# Substitutions in an antibody against a DUF1795 protein

The target is a DUF1795 domain-containing protein from Crateriforma, possibly a single domain of it.

Target sequence: MPAEFNDHGLRFMYPDNWTVAQDDGSDDAQGVTLELPNGGFLAVEWTDPALTDAQVLAQVGQAMAAEYEDLESESIENADPAAPPTMEFRFYYLDLLIQSRVVLLSSQQRRMLVQIQAEDRDFIANEQVFQAILVQLQNQD

Starting antibody Fv: VH: QVQLQHSGGGLEQPGGSLRISCAASGFTFSDYAMSWVRQAPGKGLQWVSTIGRSGSFIHYADSVRGRFTVSRDTSKNMVYLQMNSLRVEDTALYYCVKGAFRLPFWGQGTLVTVSS VL: DIQMTQSPATLSVSPGETVTLSCRASQSVGYNLAWYRHKAGQAPMILVSGASYRQSGAPARFSGSGYGTEFTLTITSLQSEDFAVYYCLQSSRGIPTFGQGTKVEVK

Predicted structure:
């Protein structure tokens, strides 16, 4: 059964067994985080418009490398210039293989950073749901 | 440019030992895992071992576990494979590879031959 | 371990043809699938990662597709340098596994 998120100028459907994480209510750092039942997340935040796409992705890569030992990262090379900038990360945490994907999306002249992270098997199981949410985020009216 | 320069290799008898080496340049070595992949004559590619960027994760293929030891020296940008208790089936071209999962950059390989 | 099976084992074709190579995983690997071209006497070259992302340096005639357990590599307008062995690689669950390879040879 889908649930609807409709707040902070974002509207999208998501599985009703996912949890919207509580935030502190600050608009100056606002975003939304959806938590999966098994410990993964999908997080959306607005990016600093003063930064280029490359600068935003570099900051994410640096933060990830500082947090996780034995991280492997990849900038996704894509011949289609319309494809959104994407990085992928894989690392071990508590003996689990974790996959993280970071995508820069633009909608209505605003740029979002979307981070999707889950244990490898859970990531694979939810891939189509993640893609459906990304499509909805790109198509905000 | 990423470069992975092999050294070592050669002929050994079964039961012998050999160490092969790989010198890395053109990237920040301490940021990346390194892998060994081998190809026996007339066979396909086989992953052998991976060592994490810090050295805290080390993984081996079952066929070499207990006989081979992977190591790295970050100050020299070197990765090593110590091969002990060599068997004829270890005969292969051994590739040093940047990374653990995607394996994007490969060295030219070094030949290890094990025969009596 | 996840087993990767490639087909066909050998493919005899002429330059300029379009070919499709297949790779099957024993269990789902999602998009965690890469393709390599391995010419005799050279290091393997990555062509595709993430099932469909063509890598820097890989010619535009290469395209990958697939998800889960079934994957293909398509080579349009096959060139002389494409007569080689092709490998798929899965990297799910922390243990990389190659397929046994598909040899593409001149007819």
């Amino acid at each position: 059964m889908p649930a609807e998120f409709n707040d902070h100028g974002l509207r999208f459907m998501y599985p009703d067994n996912w949890t919207v994480a509580q935030d502190d209510g600050s608009d100056d750092a606002q975003g939304v985080t959806l938590e999966l039942p098994n410990g993964g997340f999908l997080a959306v935040e607005w990016t600093d418009p003063a930064l280029t796409d490359a600068q935003v992705l570099a900051q994410v890569g640096q933060a990830m490398a500082a947090e996780y030992e034995d991280l492997e990262s990849e900038s996704i090379e894509n011949a289609d210039p319309a494809a959104p900038p994407t990085m992928e990360f894989r690392f071990y945490y508590l003996d689990l293989l974790i996959q993280s994907r970071v995508v820069l999306l633009s909608s209505q002249q605003r740029r979002m950073l979307v981070q999707i992270q889950a244990e490898d098997r859970d990531f694979i199981a939810n891939e189509q749901v993640f893609q459906a949410i990304l499509v909805q985020l790109q198509n905000q009216d | 440019q990423v470069q992975l320069q092999h050294s070592g290799g050669g002929l050994e008898q079964p039961g012998g030992s050999l160490r092969i080496s790989c010198a890395a340049s053109g990237f920040t070595f301490s940021d990346y895992a390194m892998s060994w992949v081998r190809q026996a004559p007339g066979k396909g590619l086989q992953w052998v071992s991976t060592i994490g960027r810090s050295g805290s994760f080390i993984h081996y293929a079952d066929s070499v576990r207990g006989r081979f030891t992977v190591s790295r020296d970050t100050s020299k940008n070197m990765v090593y494979l110590q091969m002990n208790s060599l068997r004829v089936e270890d005969t292969a071209l051994y590739y040093c590879v940047k990374g653990a999962f995607r394996l994007p950059f490969w060295g030219q390989g070094t030949l290890v031959t094990v025969s009596s | 371990d996840i087993q990767m099976t490639q087909s066909p084992a050998t493919l005899s074709v002429s330059p300029g043809e379009t070919v499709t190579l297949s790779c099957r995983a024993s269990q789902s690997v999602g998009y965690n699938l890469a393709w390599y071209r391995h010419k005799a006497g050279q290091a393997p070259m990555i062509l595709v990662s993430g099932a469909s992302y063509r890598q820097s340096g890989a010619p535009a005639r290469f395209s990958g597709s697939g998800y889960g357990t079934e994957f293909t590599l398509t080579i349009t307008s096959l060139q002389s340098e494409d007569f080689a062995v092709y490998y798929c690689l899965q990297s799910s669950r922390g243990i990389p596994t190659f397929g046994q390879g598909t040899k593409v040879e001149v007819k």

All structures and outcomes here are computed predictions, and real binding may differ. H: and L: mark the antibody's heavy and light chains, each numbered sequentially. Unprefixed residues belong to the target.

Initially, CDR-H2 lies against the loop around D70, while CDR-H3 meets the strand residues E72, E74, R90 and L97. The light chain spans from E74 to the helical residues D120, R121 and E127. This design is the first baseline, meaning the best so far.

## 1. H:F101V

Problem: H:F101 rests against E72, R90 and L97, its backbone hydrogen-bonded to E72. In the model, does valine tighten or loosen the complex?

Solution: It loosens the modelled complex greatly, leaving no reliable placement. This version of the interface may depend on the ring's reach.

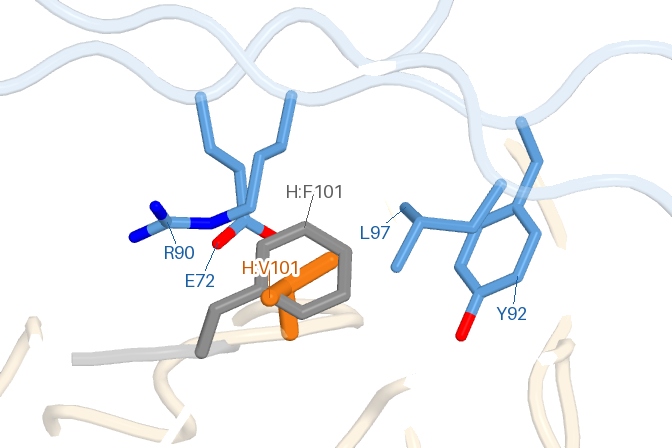
H:F101V with E72, R90, Y92 and L97, showing the old side chain in gray, the new in orange and target residues in blue. Only one of the repeated predictions is pictured each time, with dashes for its possible hydrogen bonds; the text goes by what most predictions agree on, which may be fewer bonds.

## 2. H:D31L

Problem: H:D31, in CDR-H1, only grazes L71. Which is predicted to bind more tightly, the leucine design or the baseline?

Solution: The baseline. The leucine design cannot be docked with confidence, which losing so faint a contact does not explain.

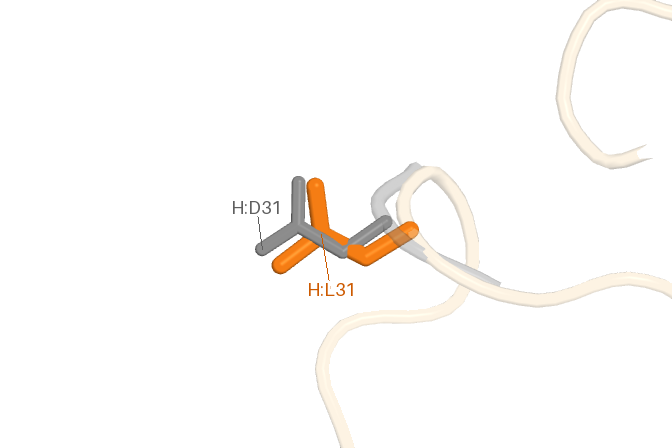
H:D31L, with no target residue near enough to draw.

## 3. L:V29A

Problem: L:V29, in CDR-L1, brushes I124. Is alanine likely to hurt the interaction?

Solution: No, it probably stays about the same. Alanine brushes I124 too, suggesting that valine's extra bulk contributes little. The baseline stands.

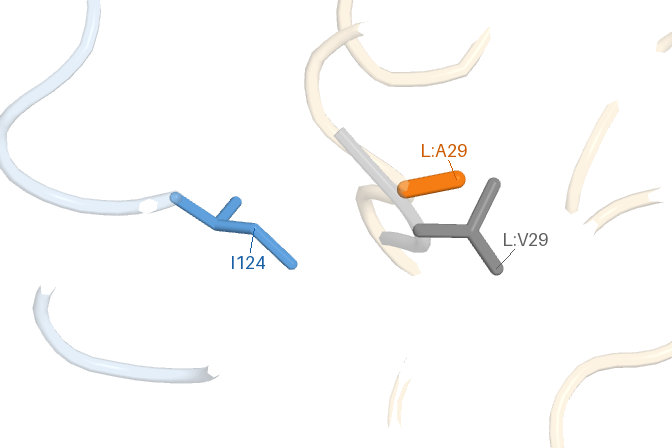
L:V29A beside I124.

## 4. L:S91R

Problem: L:S91, in CDR-L3, hydrogen-bonds to R90. What is the predicted verdict on arginine?

Solution: Strongly detrimental, with no dependable binding geometry. A long, positive side chain probably crowds and repels R90.

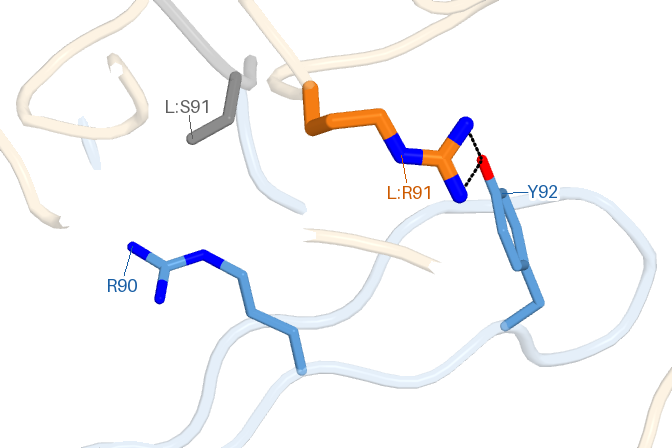
L:S91R with R90 and Y92.

## 5. L:S56R

Problem: L:S56, in CDR-L2, hydrogen-bonds to E77 through its backbone. True or false: arginine would cost some predicted binding.

Solution: True. The backbone bond survives, but arginine forms no salt bridge. Elsewhere, H:A33 gains a bond to E72, while the H:A100–E72 and H:R53–A65 bonds disappear. Local contacts offer no clear cause.

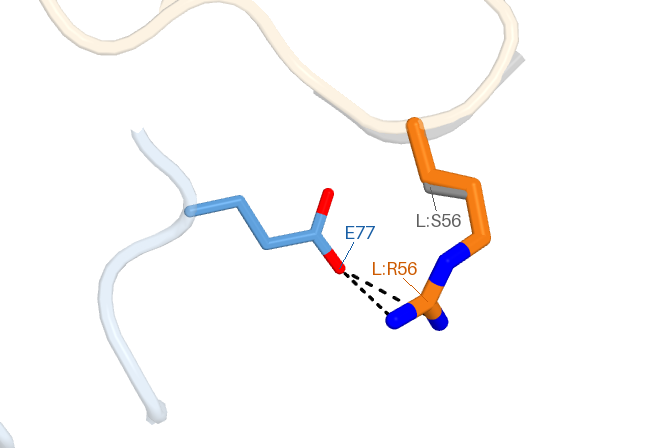
L:S56R beside E77.

## 6. H:R53G

Problem: H:R53, in CDR-H2, hydrogen-bonds to the backbones of A65 and Y68, leans on D70 and bonds to it through its own backbone. Does glycine sacrifice predicted binding strength?

Solution: No, predicted strength improves, and this becomes the baseline. Glycine keeps only the backbone bond to D70, and H:S54 loses its D70 bonds. However, H:F101 now reaches F91 and the H:R102 backbone bonds to E72. Removing the side chain may let the heavy chain settle closer along the strand.

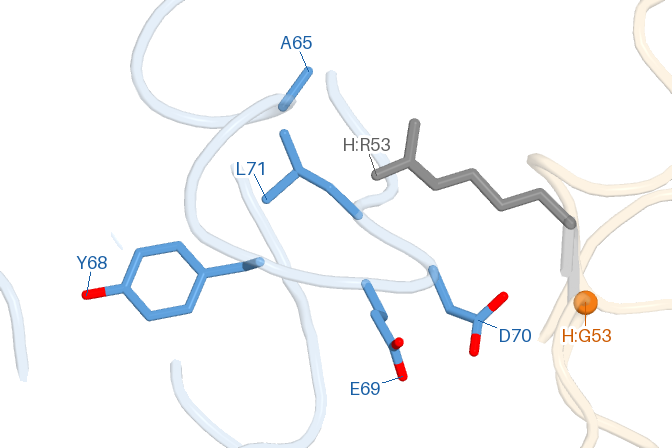
H:R53G with A65, Y68, E69 and D70.

## 7. H:Y32I/H:S54I/H:F101K/L:S92K

Problem: H:Y32 grazes D70, H:S54 hydrogen-bonds to E69, and L:S92 skims L97, D120 and I124. H:F101 bonds to E72 and nestles among R90, F91, Y92 and L97. Do these substitutions tighten or loosen the modelled complex?

Solution: They loosen it sharply in the model, and no convincing arrangement emerges. Lysine near R90 and the lost serine hydroxyl are plausible causes, but neither is isolated.

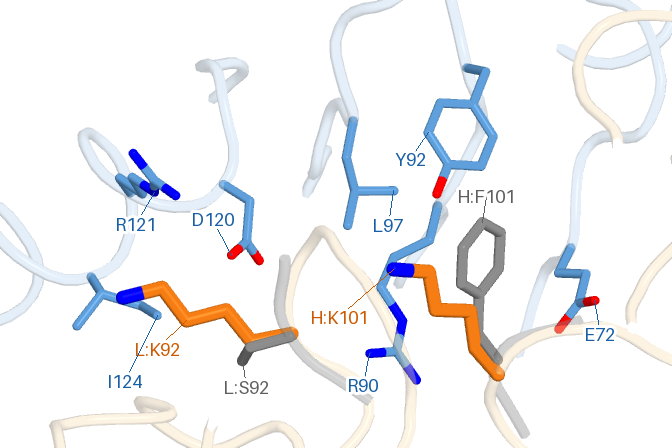
H:F101K and L:S92K laid onto the earlier design's pose, with E72, R90, D120 and R121.

## 8. H:D31K/H:F101V/L:G94N/L:I95T

Problem: H:D31 grazes D70, and H:F101 sits between E72 and the R90/Y92/L97 patch. In CDR-L3, L:G94 skims Y92 and L97, while L:I95 has no lasting contact. Which is predicted to bind more tightly, this design or the baseline?

Solution: This design, so all four substitutions carry forward. H:K31 hydrogen-bonds to the backbone of A65 and pairs backbone to backbone with D70. H:V101 retains E72 and R90, L:N94 and H:A100 lie against Y92, and L:T95 stays out of contact. H:A33 bonds to D70 and H:H59 to D95, while L:S91 releases R90.

Valine fares badly in design 1, so its effect apparently depends on its surroundings. Other residues may now cover Y92 in the ring's place, although no single substitution can take the credit.

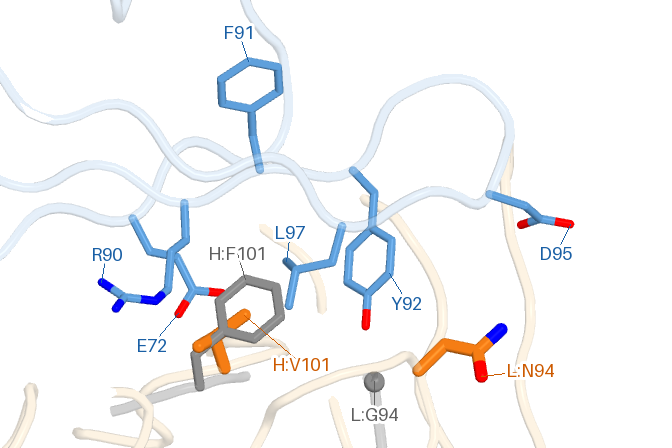
H:F101V and L:G94N with E72, R90, Y92 and L97.

## 9. H:F57Y/L:S49D/L:S91T/L:S92T

Problem: H:F57 lies against D70 and Y92, and L:S91 grazes L97. L:S92 hydrogen-bonds to D120, and the framework residue L:S49 to E74. Are these substitutions likely to hurt?

Solution: Yes, they likely hurt badly, and the model cannot settle on a placement. Aspartate could repel E74, though the other changes may also contribute.

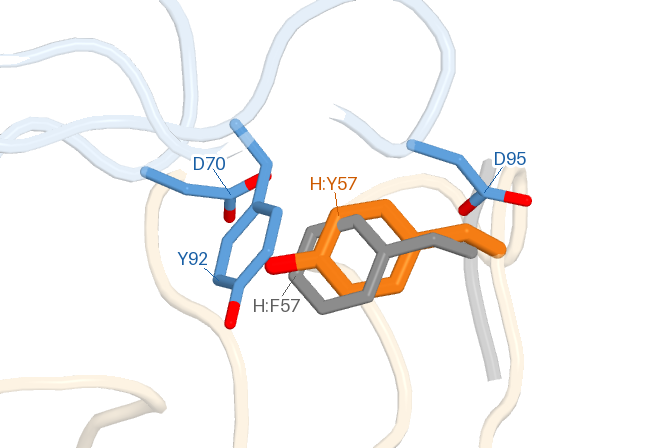
H:F57Y laid onto the earlier design's pose, with D70, Y92 and D95.

## 10. H:S56A/H:R102N/L:G30A/L:S49E

Problem: H:S56 skims E69 and D70, L:G30 skims I124, and L:S49 bonds to E74. H:R102 bonds to E72 and the S73 backbone while resting on E74. What is the predicted verdict?

Solution: Strongly detrimental, with no trustworthy docking. Removing a positive charge and adding a negative one near E74 is the likeliest problem, though the effects cannot be separated here.

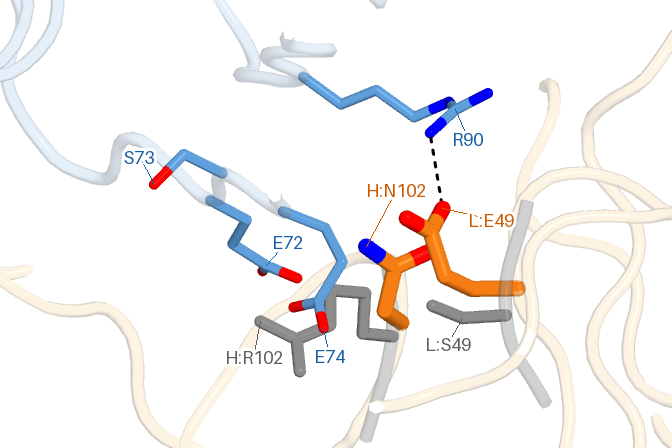
H:R102N and L:S49E with E72, S73, E74 and R90.

## 11. L:Y31F

Problem: L:Y31, in CDR-L1, lightly contacts R90, R101 and E127. True or false: phenylalanine would cost predicted binding.

Solution: False; predicted binding improves, and this becomes the baseline. The ring settles against R101 and L:Y67 hydrogen-bonds to E127, although the H:R102–S73 and L:N32–R90 contacts lapse. Without its hydroxyl, the ring may fit more closely against the arginine.

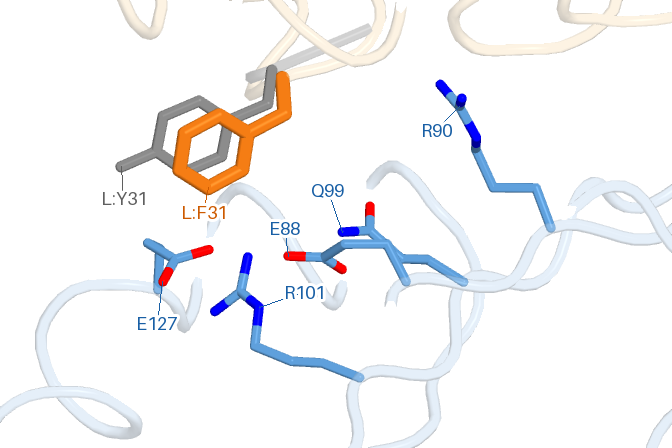
L:Y31F with R90, R101 and E127.

## 12. H:V101W

Problem: H:V101 contacts E72 and R90, with a backbone bond to E72. Does tryptophan sacrifice predicted strength?

Solution: Yes, predicted strength falls steeply. Tryptophan adds contacts with F91, Y92 and L97, and H:S56 and H:H59 gain hydrogen bonds. Yet H:K31 and H:A33 lose their backbone bonds to D70, and H:A100 leaves Y92. The large ring probably pries its neighbours away, so added contacts can mislead.

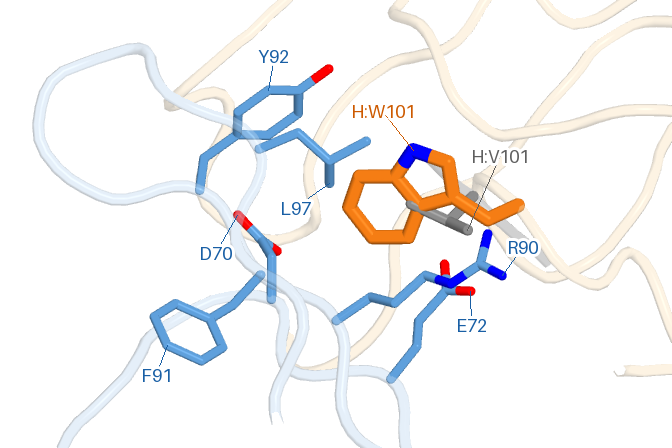
H:V101W with D70, E72, R90, F91, Y92 and L97.

## 13. L:S52D

Problem: L:S52, in CDR-L2, makes no persistent target contact. Does aspartate tighten or loosen the modelled complex?

Solution: It loosens the modelled complex greatly. Aspartate makes no lasting contact either. L:N32 regains R90, but L:Q55 loses E74 and L:N94 loses Y92. Direct contacts do not explain this, though longer-range repulsion from the acidic target might.

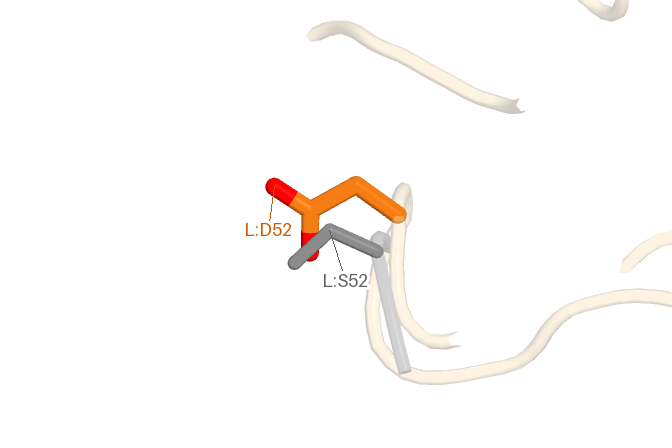
L:S52D, with no target residue near enough to draw.

## 14. H:R102N

Problem: H:R102 forms a salt bridge with E74 and a backbone bond to E72. Which is predicted to bind more tightly, the asparagine design or the baseline?

Solution: The baseline. Asparagine keeps the backbone bond and hydrogen-bonds to E74 and R90, but the L:G50 and L:Q55 bonds to E74 vanish, as does the L:Y67–E127 bond. Neutral hydrogen bonds seem a poor replacement for the charge pair, consistent with design 10.

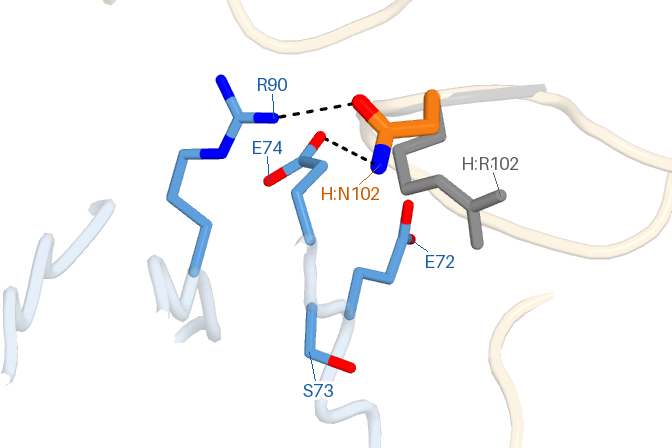
H:R102N with E72, S73, E74 and R90.

## 15. H:K31S/H:Y32R/H:G53D/L:S28G

Problem: H:K31 and H:G53 bond to D70 through their backbones. H:Y32 grazes D70 and L71, and L:S28 grazes I124. Are these substitutions likely to hurt?

Solution: Yes, the predicted loss is large. Those contacts persist and H:R102 regains S73, but H:D53 presses its negative charge against E69, and L:Q55 loses E74. Repulsion is a plausible cause, though it is not tested alone.

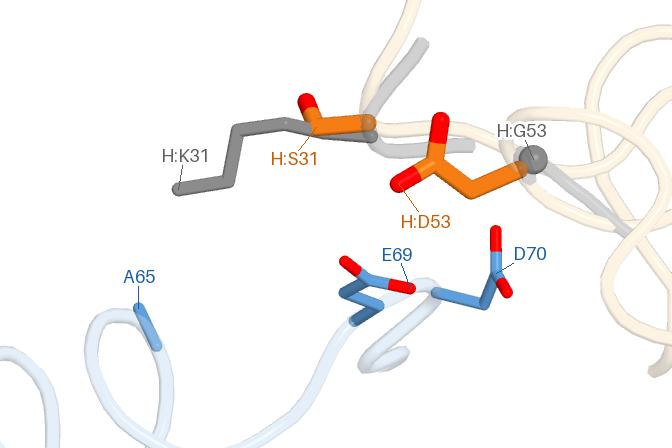
H:K31S and H:G53D with A65, E69 and D70.

## What the predictions favor

Design 11 is the best overall, with a confidently modelled interface and far better predicted binding than the start. It carries H:D31K/H:R53G/H:F101V/L:Y31F/L:G94N/L:I95T.

Final sequence: VH: QVQLQHSGGGLEQPGGSLRISCAASGFTFSKYAMSWVRQAPGKGLQWVSTIGGSGSFIHYADSVRGRFTVSRDTSKNMVYLQMNSLRVEDTALYYCVKGAVRLPFWGQGTLVTVSS VL: DIQMTQSPATLSVSPGETVTLSCRASQSVGFNLAWYRHKAGQAPMILVSGASYRQSGAPARFSGSGYGTEFTLTITSLQSEDFAVYYCLQSSRNTPTFGQGTKVEVK

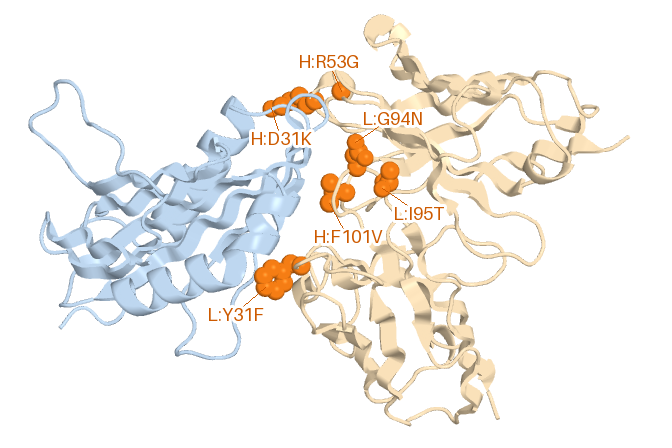
The final complex, with the target in pale blue, the binder in pale orange and side chains that differ from the start as orange spheres.

The predictions favor backbone hydrogen bonds from H:K31, H:A33 and H:G53 to D70, and from H:A100, H:V101 and H:R102 to E72. Glycine suits H:53. Compact valine suits H:101 when H:F57, H:H59, H:A100 and L:N94 cover Y92, although it fares badly alone in the starting design.

E74 prefers a positive partner at H:102, supported by neutral polar groups at L:S49 and L:Q55. A plain aromatic ring at L:31 suits R101. L:N32 and L:S92 supply hydrogen bonds to D120, L:Y67 bonds to E127, and L:R93 rests against R121.

The predictions disfavor tryptophan at H:101, leucine at H:31, arginine at L:91 or L:56, and aspartate at L:52. Acidic side chains at H:53 and L:49, facing E69 and E74, also look risky, although that evidence comes only from combined substitutions.